# Side-chain replacements in a nanobody against an EthD family reductase

The target was an EthD family reductase from Actinomycetota, or possibly one domain of it.

Target sequence: MAKTLLVAFSSATSEAQIPEFTAWYEGTHIPEVRAAIPSISNVTRYQESDPRSGEKINRFVTIYEIDEADVATAAGQLFSGAAGFTQTDSMDRENVPSVLHWVGNTGYVL

Starting nanobody (VHH): EVQLVESGGGVVQPGGSLRLSCAASGFTISDNIMSWVRQAPGKGPEWVSSIYSDGNFIWYADSVKGRFTISRDNSKNTLYLQMNSLRPEDTALYYCAKDDFSMRKLGRSSQGTLVTVSS

The site spanned a target helix bearing Ala72, Leu78, Phe79 and Ala82, a strand bearing Leu100, and a loop bearing Gln87 and Arg93. The binder's Ile33, Trp47, Ser50 and Trp59 initially gathered around target Phe79.

All structures and effects on binding were computed, not measured. Each mutant was made from and compared with the baseline, the best design up to that point. Residues belong to the binder unless assigned to the target.

## Mutant 1: Lys105Gln

Glutamine went in place of Lys105, which had no lasting target contact. Upon this replacement, the complex was predicted to form less readily. No reliable pose emerged, leaving the loss unexplained.

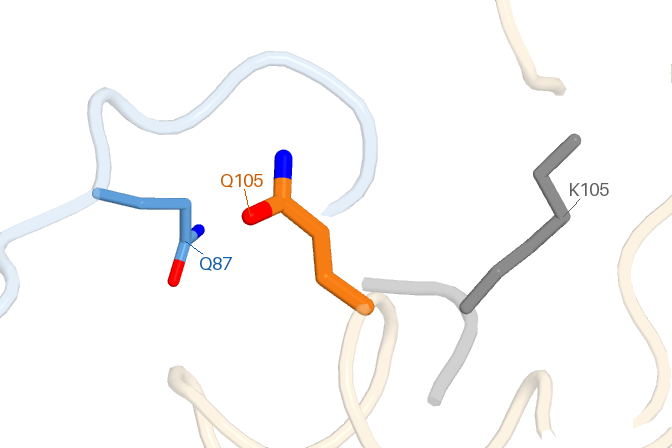
Lys105Gln near target Gln87, with the old side chain gray, the new one orange and the target blue. Each close-up shows one of several predicted models, with close polar atoms joined by dashes; a bond that most other predictions lack is treated as absent in the text.

## Mutant 2: Tyr52Met and Arg104Tyr

Methionine went in place of Tyr52, which grazed target Trp102, and tyrosine in place of Arg104, which formed a salt bridge with target Asp89 near target Arg93. The variant was expected to bind less tightly than the baseline. Its pose was uncertain, and neither replacement could be singled out.

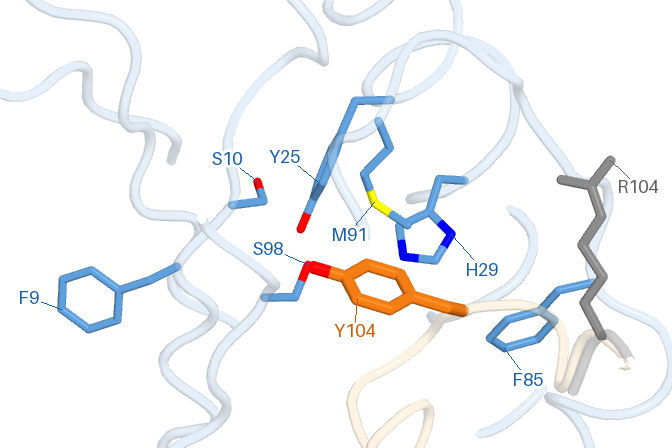
Arg104Tyr laid onto the baseline pose, with target Tyr25, His29, Phe85 and Met91.

## Mutant 3: Asp100Tyr and Arg104Gly

Tyrosine went in place of Asp100 and glycine in place of Arg104, residues that formed salt bridges with target Arg93 and Asp89, respectively. This form gripped the target far more tightly in the model and became the baseline.

In a shifted pose, Tyr100 hydrogen-bonded to target His29 and lay against target Leu78, Ala82, Phe85 and Leu100. Gly104 made only glancing contact, while Phe101 moved from target Leu78 to target Met91 and Ser98. The ring probably filled a hydrophobic pocket, while glycine may have relieved crowding and repulsion from target Arg93.

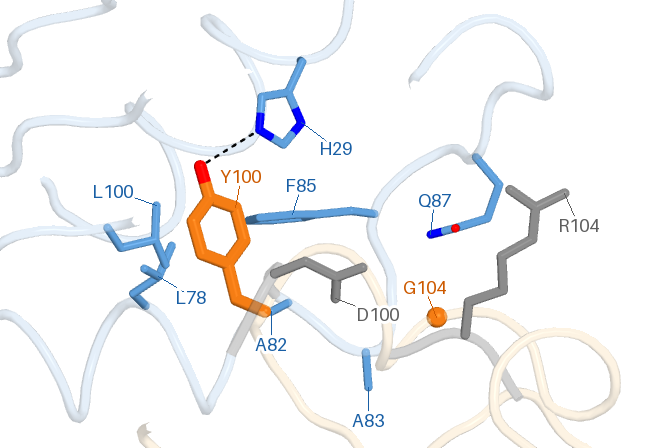
Asp100Tyr and Arg104Gly, with the old binder laid onto the new pose beside target His29, Leu78, Ala82 and Phe85.

## Mutant 4: Trp59Met and Tyr100Pro

Proline went in place of the pocket-filling Tyr100, and methionine in place of Trp59, which lay along the target helix and hydrogen-bonded to its Ala72 backbone. Relative to the baseline, the pair was predicted to bind worse. Met59 lost target Ala72, and Pro100 reached only target Phe79 and Leu100. Lost aromatic surface and hydrogen bonding were the likely costs.

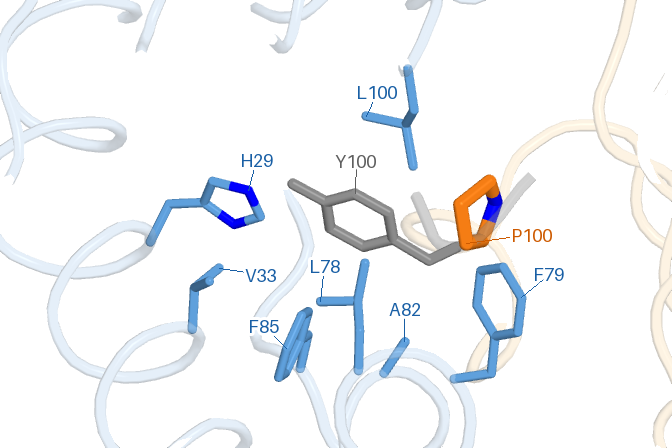
Tyr100Pro among target His29, Phe79, Phe85 and Leu100.

## Mutant 5: Lys105Gln and Arg108Ser

Glutamine went in place of Lys105, which brushed target Gln87, and serine in place of Arg108, which paired with target Asp89 but sat near target Arg93. Upon these replacements, the modelled complex formed more readily, and both were kept.

Gln105 rested against target Gln87, Ser108 hydrogen-bonded to target Glu94, and Lys98 bonded to the backbone of target Ser98. Since Gln105 alone had fared worse earlier, relief of charge repulsion at position 108 was a plausible cause, although the pose had also changed since then.

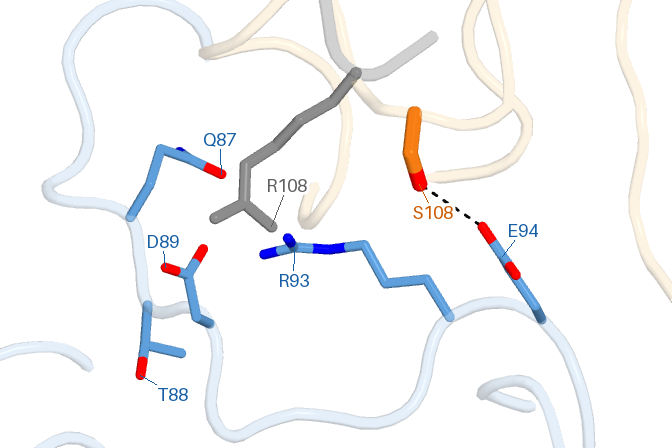
Arg108Ser near target Asp89, Arg93 and Glu94.

## Mutant 6: Met103Trp

Tryptophan went in place of Met103, which touched target Phe79 and Ala82. The variant was expected to bind far less tightly than the baseline. Trp103 kept those neighbors, but Lys98 and Asp99 lost their hydrogen bonds to target Ser98, suggesting that the bulky ring disturbed the binder's loop.

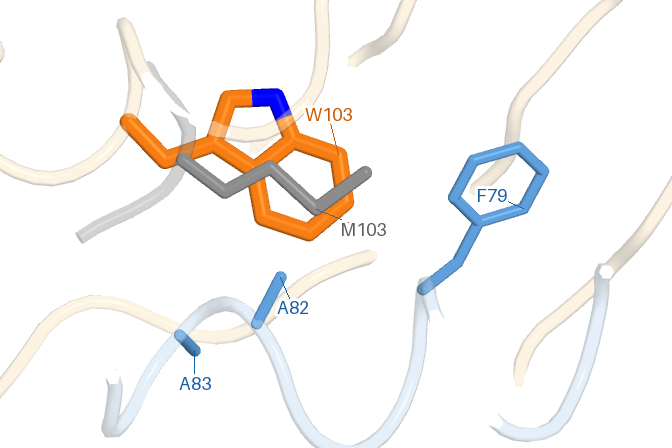
Met103Trp beside target Phe79, Ala82 and Ala83.

## Mutant 7: Ile33Leu and Tyr100Arg

Leucine went in place of Ile33, which contacted target Phe79 and Trp102, and arginine in place of Tyr100 in the pocket. This form's predicted grip was far weaker. No dependable pose was found, though a charged group plausibly suited the largely nonpolar pocket poorly.

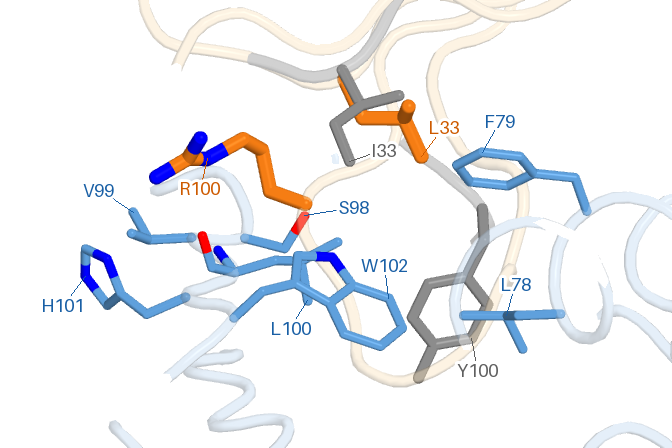
Ile33Leu and Tyr100Arg laid onto the baseline pose, with target Leu78, Phe79, Leu100 and Trp102.

## Mutant 8: Ser50Phe and Tyr100Met

Phenylalanine went in place of Ser50, which abutted target Phe79, and methionine in place of Tyr100, the partner of target His29. Relative to the baseline, predicted binding was far worse. The mutant could not be placed reliably, so crowding at position 50 and loss of the tyrosine ring remained only possible causes.

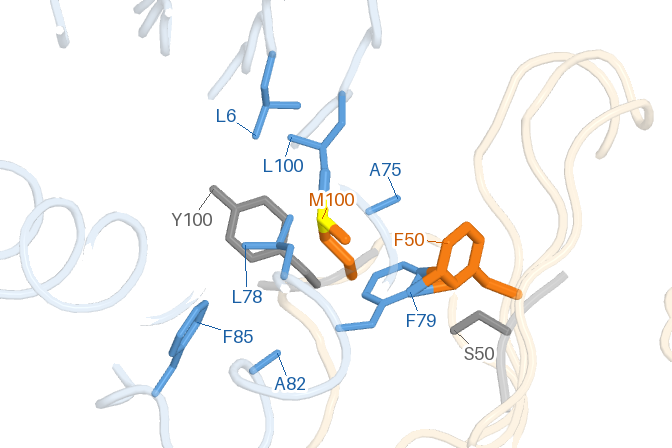
Ser50Phe and Tyr100Met with target Leu78, Phe79 and Phe85.

## Mutant 9: Ile29Phe

Phenylalanine went in place of Ile29, which made no persistent contact with the target. Upon this replacement, the complex was predicted to form far more readily, and the mutant became the baseline. Phe29 also stayed off the target, so contacts did not explain the gain. It may have steadied the nanobody's own loops.

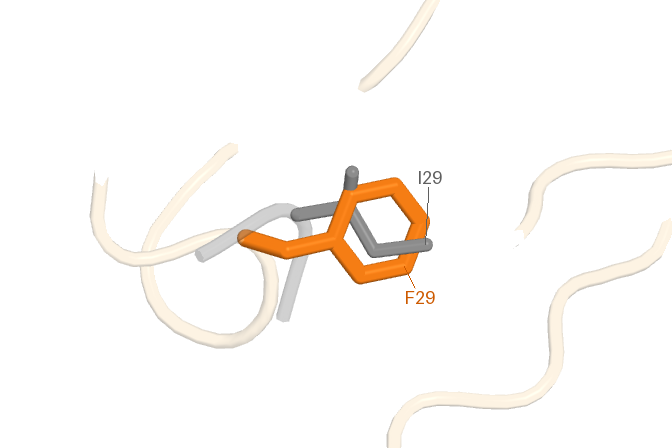
Ile29Phe, with no target residue close enough to draw.

## Mutant 10: Trp59Met and Tyr100Pro

With Phe29 present, methionine again went in place of Trp59 on the target helix, and proline in place of Tyr100 in the pocket. The variant was expected to bind far less tightly than the baseline. Met59 retained only target Ala75 and Phe79, Pro100 missed most of the pocket, and Val2 lost its backbone hydrogen bond with target Glu94. Removing the aromatic rings probably loosened the wider interface.

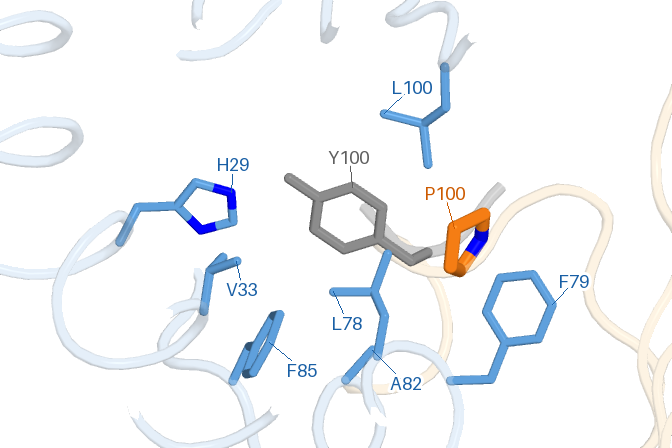
Tyr100Pro with target His29, Leu78, Phe79 and Leu100.

## Mutant 11: Tyr100Pro and Gln105Asp

Proline went in place of Tyr100 in the pocket, and aspartate in place of Gln105, which leaned on target Gln87. In the model, this form gripped far less tightly. Asp105 gained a salt bridge with target Arg93, which apparently could not offset the pocket contacts that Pro100 gave up.

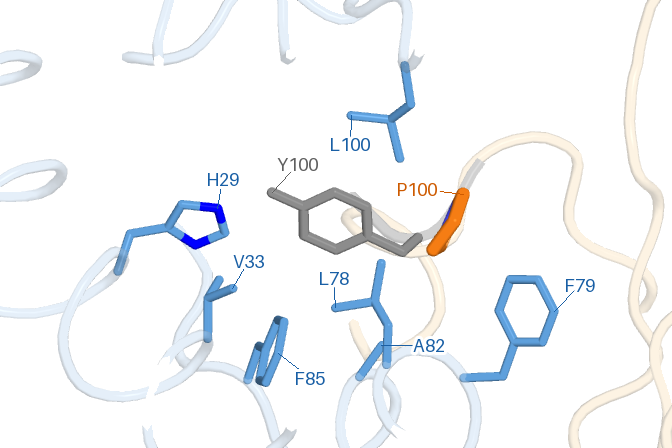
Tyr100Pro near target His29, Ala82, Phe85 and Leu100.

## Mutant 12: Phe57Met and Lys98Asn

Methionine went in place of Phe57, which touched target Ala72, and asparagine in place of Lys98, which bonded to the backbone of target Ser98. Relative to the baseline, computed binding was worse. Met57 kept its contact, but Asn98 only skimmed target Pro97, and Asp99 let go of target Ser98 and Leu100. Asparagine may have been too short to sustain this network.

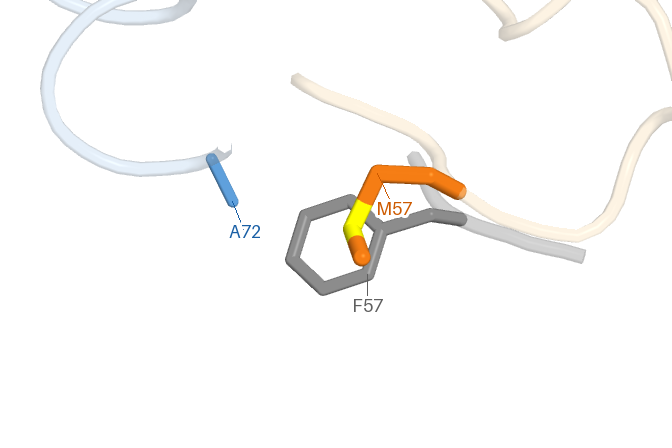
Phe57Met beside target Ala72.

## Mutant 13: Trp59Met and Phe101Glu

Methionine went in place of Trp59 on the target helix, and glutamate in place of Phe101, which nestled among target Tyr25, His29, Met91 and Ser98. Upon these replacements, the modelled complex formed far less readily. Glu101 hydrogen-bonded to target Gln87 and Ser98 but left target Tyr25 and His29, while Met59 lost target Ala72 and Gly76. Polar bonds seemed a poor substitute for aromatic packing.

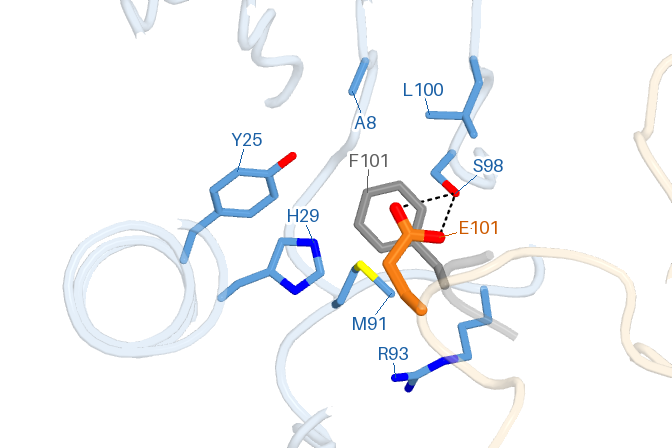
Phe101Glu among target Tyr25, His29, Met91 and Ser98.

## Mutant 14: Phe101Glu and Met103Trp

Glutamate went in place of Phe101, beside target Tyr25 and His29, and tryptophan in place of Met103, beside target Phe79 and Ala82. The variant was expected to bind far less tightly than the baseline. Glu101 hydrogen-bonded to target Tyr25, His29 and Ser98, and Trp103 additionally reached target Ala83. Burying a charge was probably costly, but Trp103 had already fared badly alone.

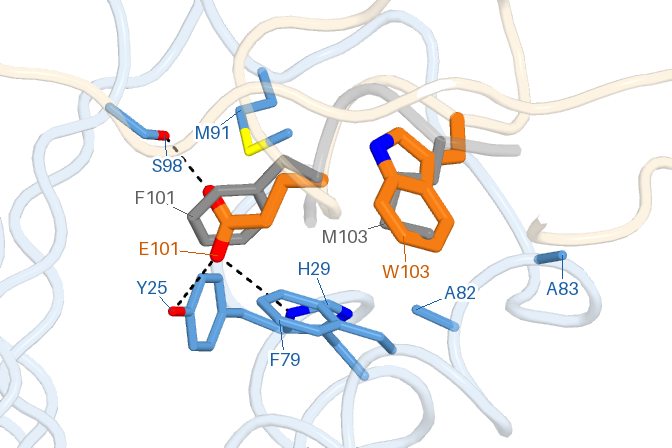
Phe101Glu and Met103Trp with target Tyr25, His29, Phe79 and Ala82.

## Mutant 15: Asp99Thr and Ser102Thr

Threonine went in place of both Asp99, which bonded to target Ser98 and touched target Leu100, and Ser102, which grazed target Arg93. This form's computed grip was far weaker. The pose shifted, and neither threonine made more than slight contact. Their branched side chains may have reshaped the loop.

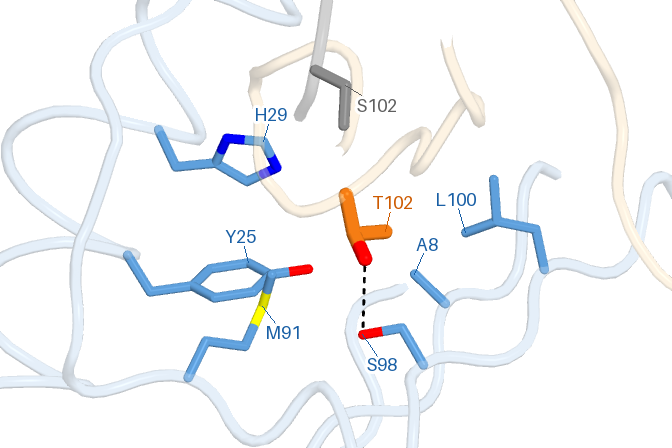
Ser102Thr, with the old binder laid onto the new pose near target Tyr25, His29 and Leu100.

## Mutant 16: Tyr100Glu

Glutamate went in place of Tyr100, which filled the pocket and bonded to target His29. Relative to the baseline, the mutant was predicted to bind worse. Glu100 touched only target Leu100. This isolated replacement supported the inference that the pocket preferred an aromatic ring to a charge.

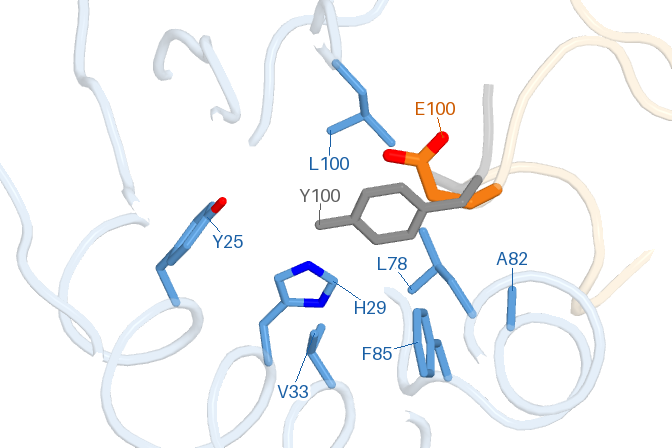
Tyr100Glu among target His29, Leu78, Phe85 and Leu100.

## Mutant 17: Gly104Ile

Isoleucine went in place of Gly104, which lightly brushed target Ala82, Ala83 and Gln87. Upon this replacement, the complex was predicted to form far less readily. Ile104 pressed against target Phe85 and Gln87, while Val2 lost its hold on target Glu94. The loop probably needed glycine's small size or backbone freedom.

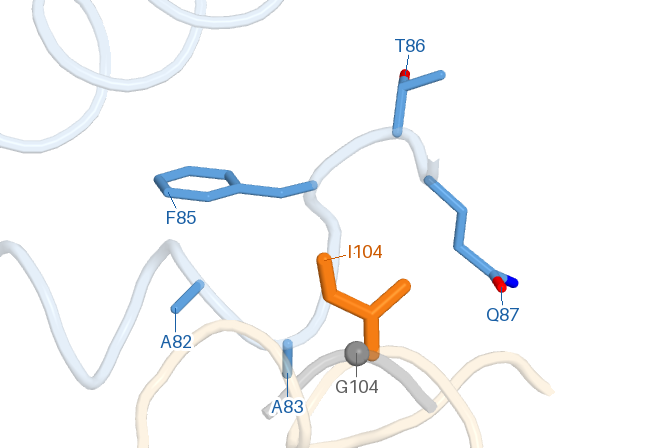
Gly104Ile beside target Ala82, Phe85 and Gln87.

## The best design

Mutant 9 ranked best, with predicted binding far better than the start. It carried Phe29, Tyr100, Gly104, Gln105 and Ser108, and its interface was modelled with confidence.

Final sequence: EVQLVESGGGVVQPGGSLRLSCAASGFTFSDNIMSWVRQAPGKGPEWVSSIYSDGNFIWYADSVKGRFTISRDNSKNTLYLQMNSLRPEDTALYYCAKDYFSMGQLGSSSQGTLVTVSS

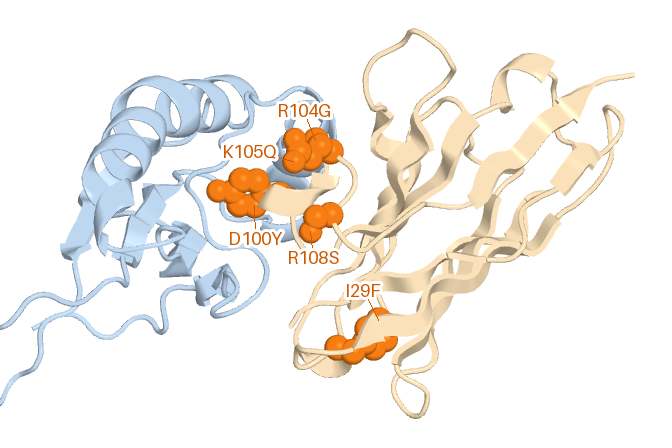
The whole final complex, with the target pale blue, the binder pale orange and side chains that differ from the start as orange spheres.

## What this target wants from a binder

The predictions favored aromatic side chains at the center of the interface: tyrosine at 100, meeting target His29 and the adjoining hydrophobic pocket, and phenylalanine at 101, against target Tyr25 and Met91. Ile33, Trp47, Ser50 and Trp59 enclosed target Phe79, while Lys98 and Asp99 supplied hydrogen bonds to target Ser98. Of these positions, only 100 was changed alone, and 47 was never varied.

They also favored glycine at 104, flexible methionine at 103, the neutral polar pair Gln105 and Ser108, and phenylalanine at 29, outside the contact surface. They disfavored charge or proline at 100 and added bulk at 103 or 104, along with mutants carrying methionine at 59, glutamate at 101, or threonines at 99 and 102. Salt bridges to the target's loop did not appear to compensate for a poorly filled pocket.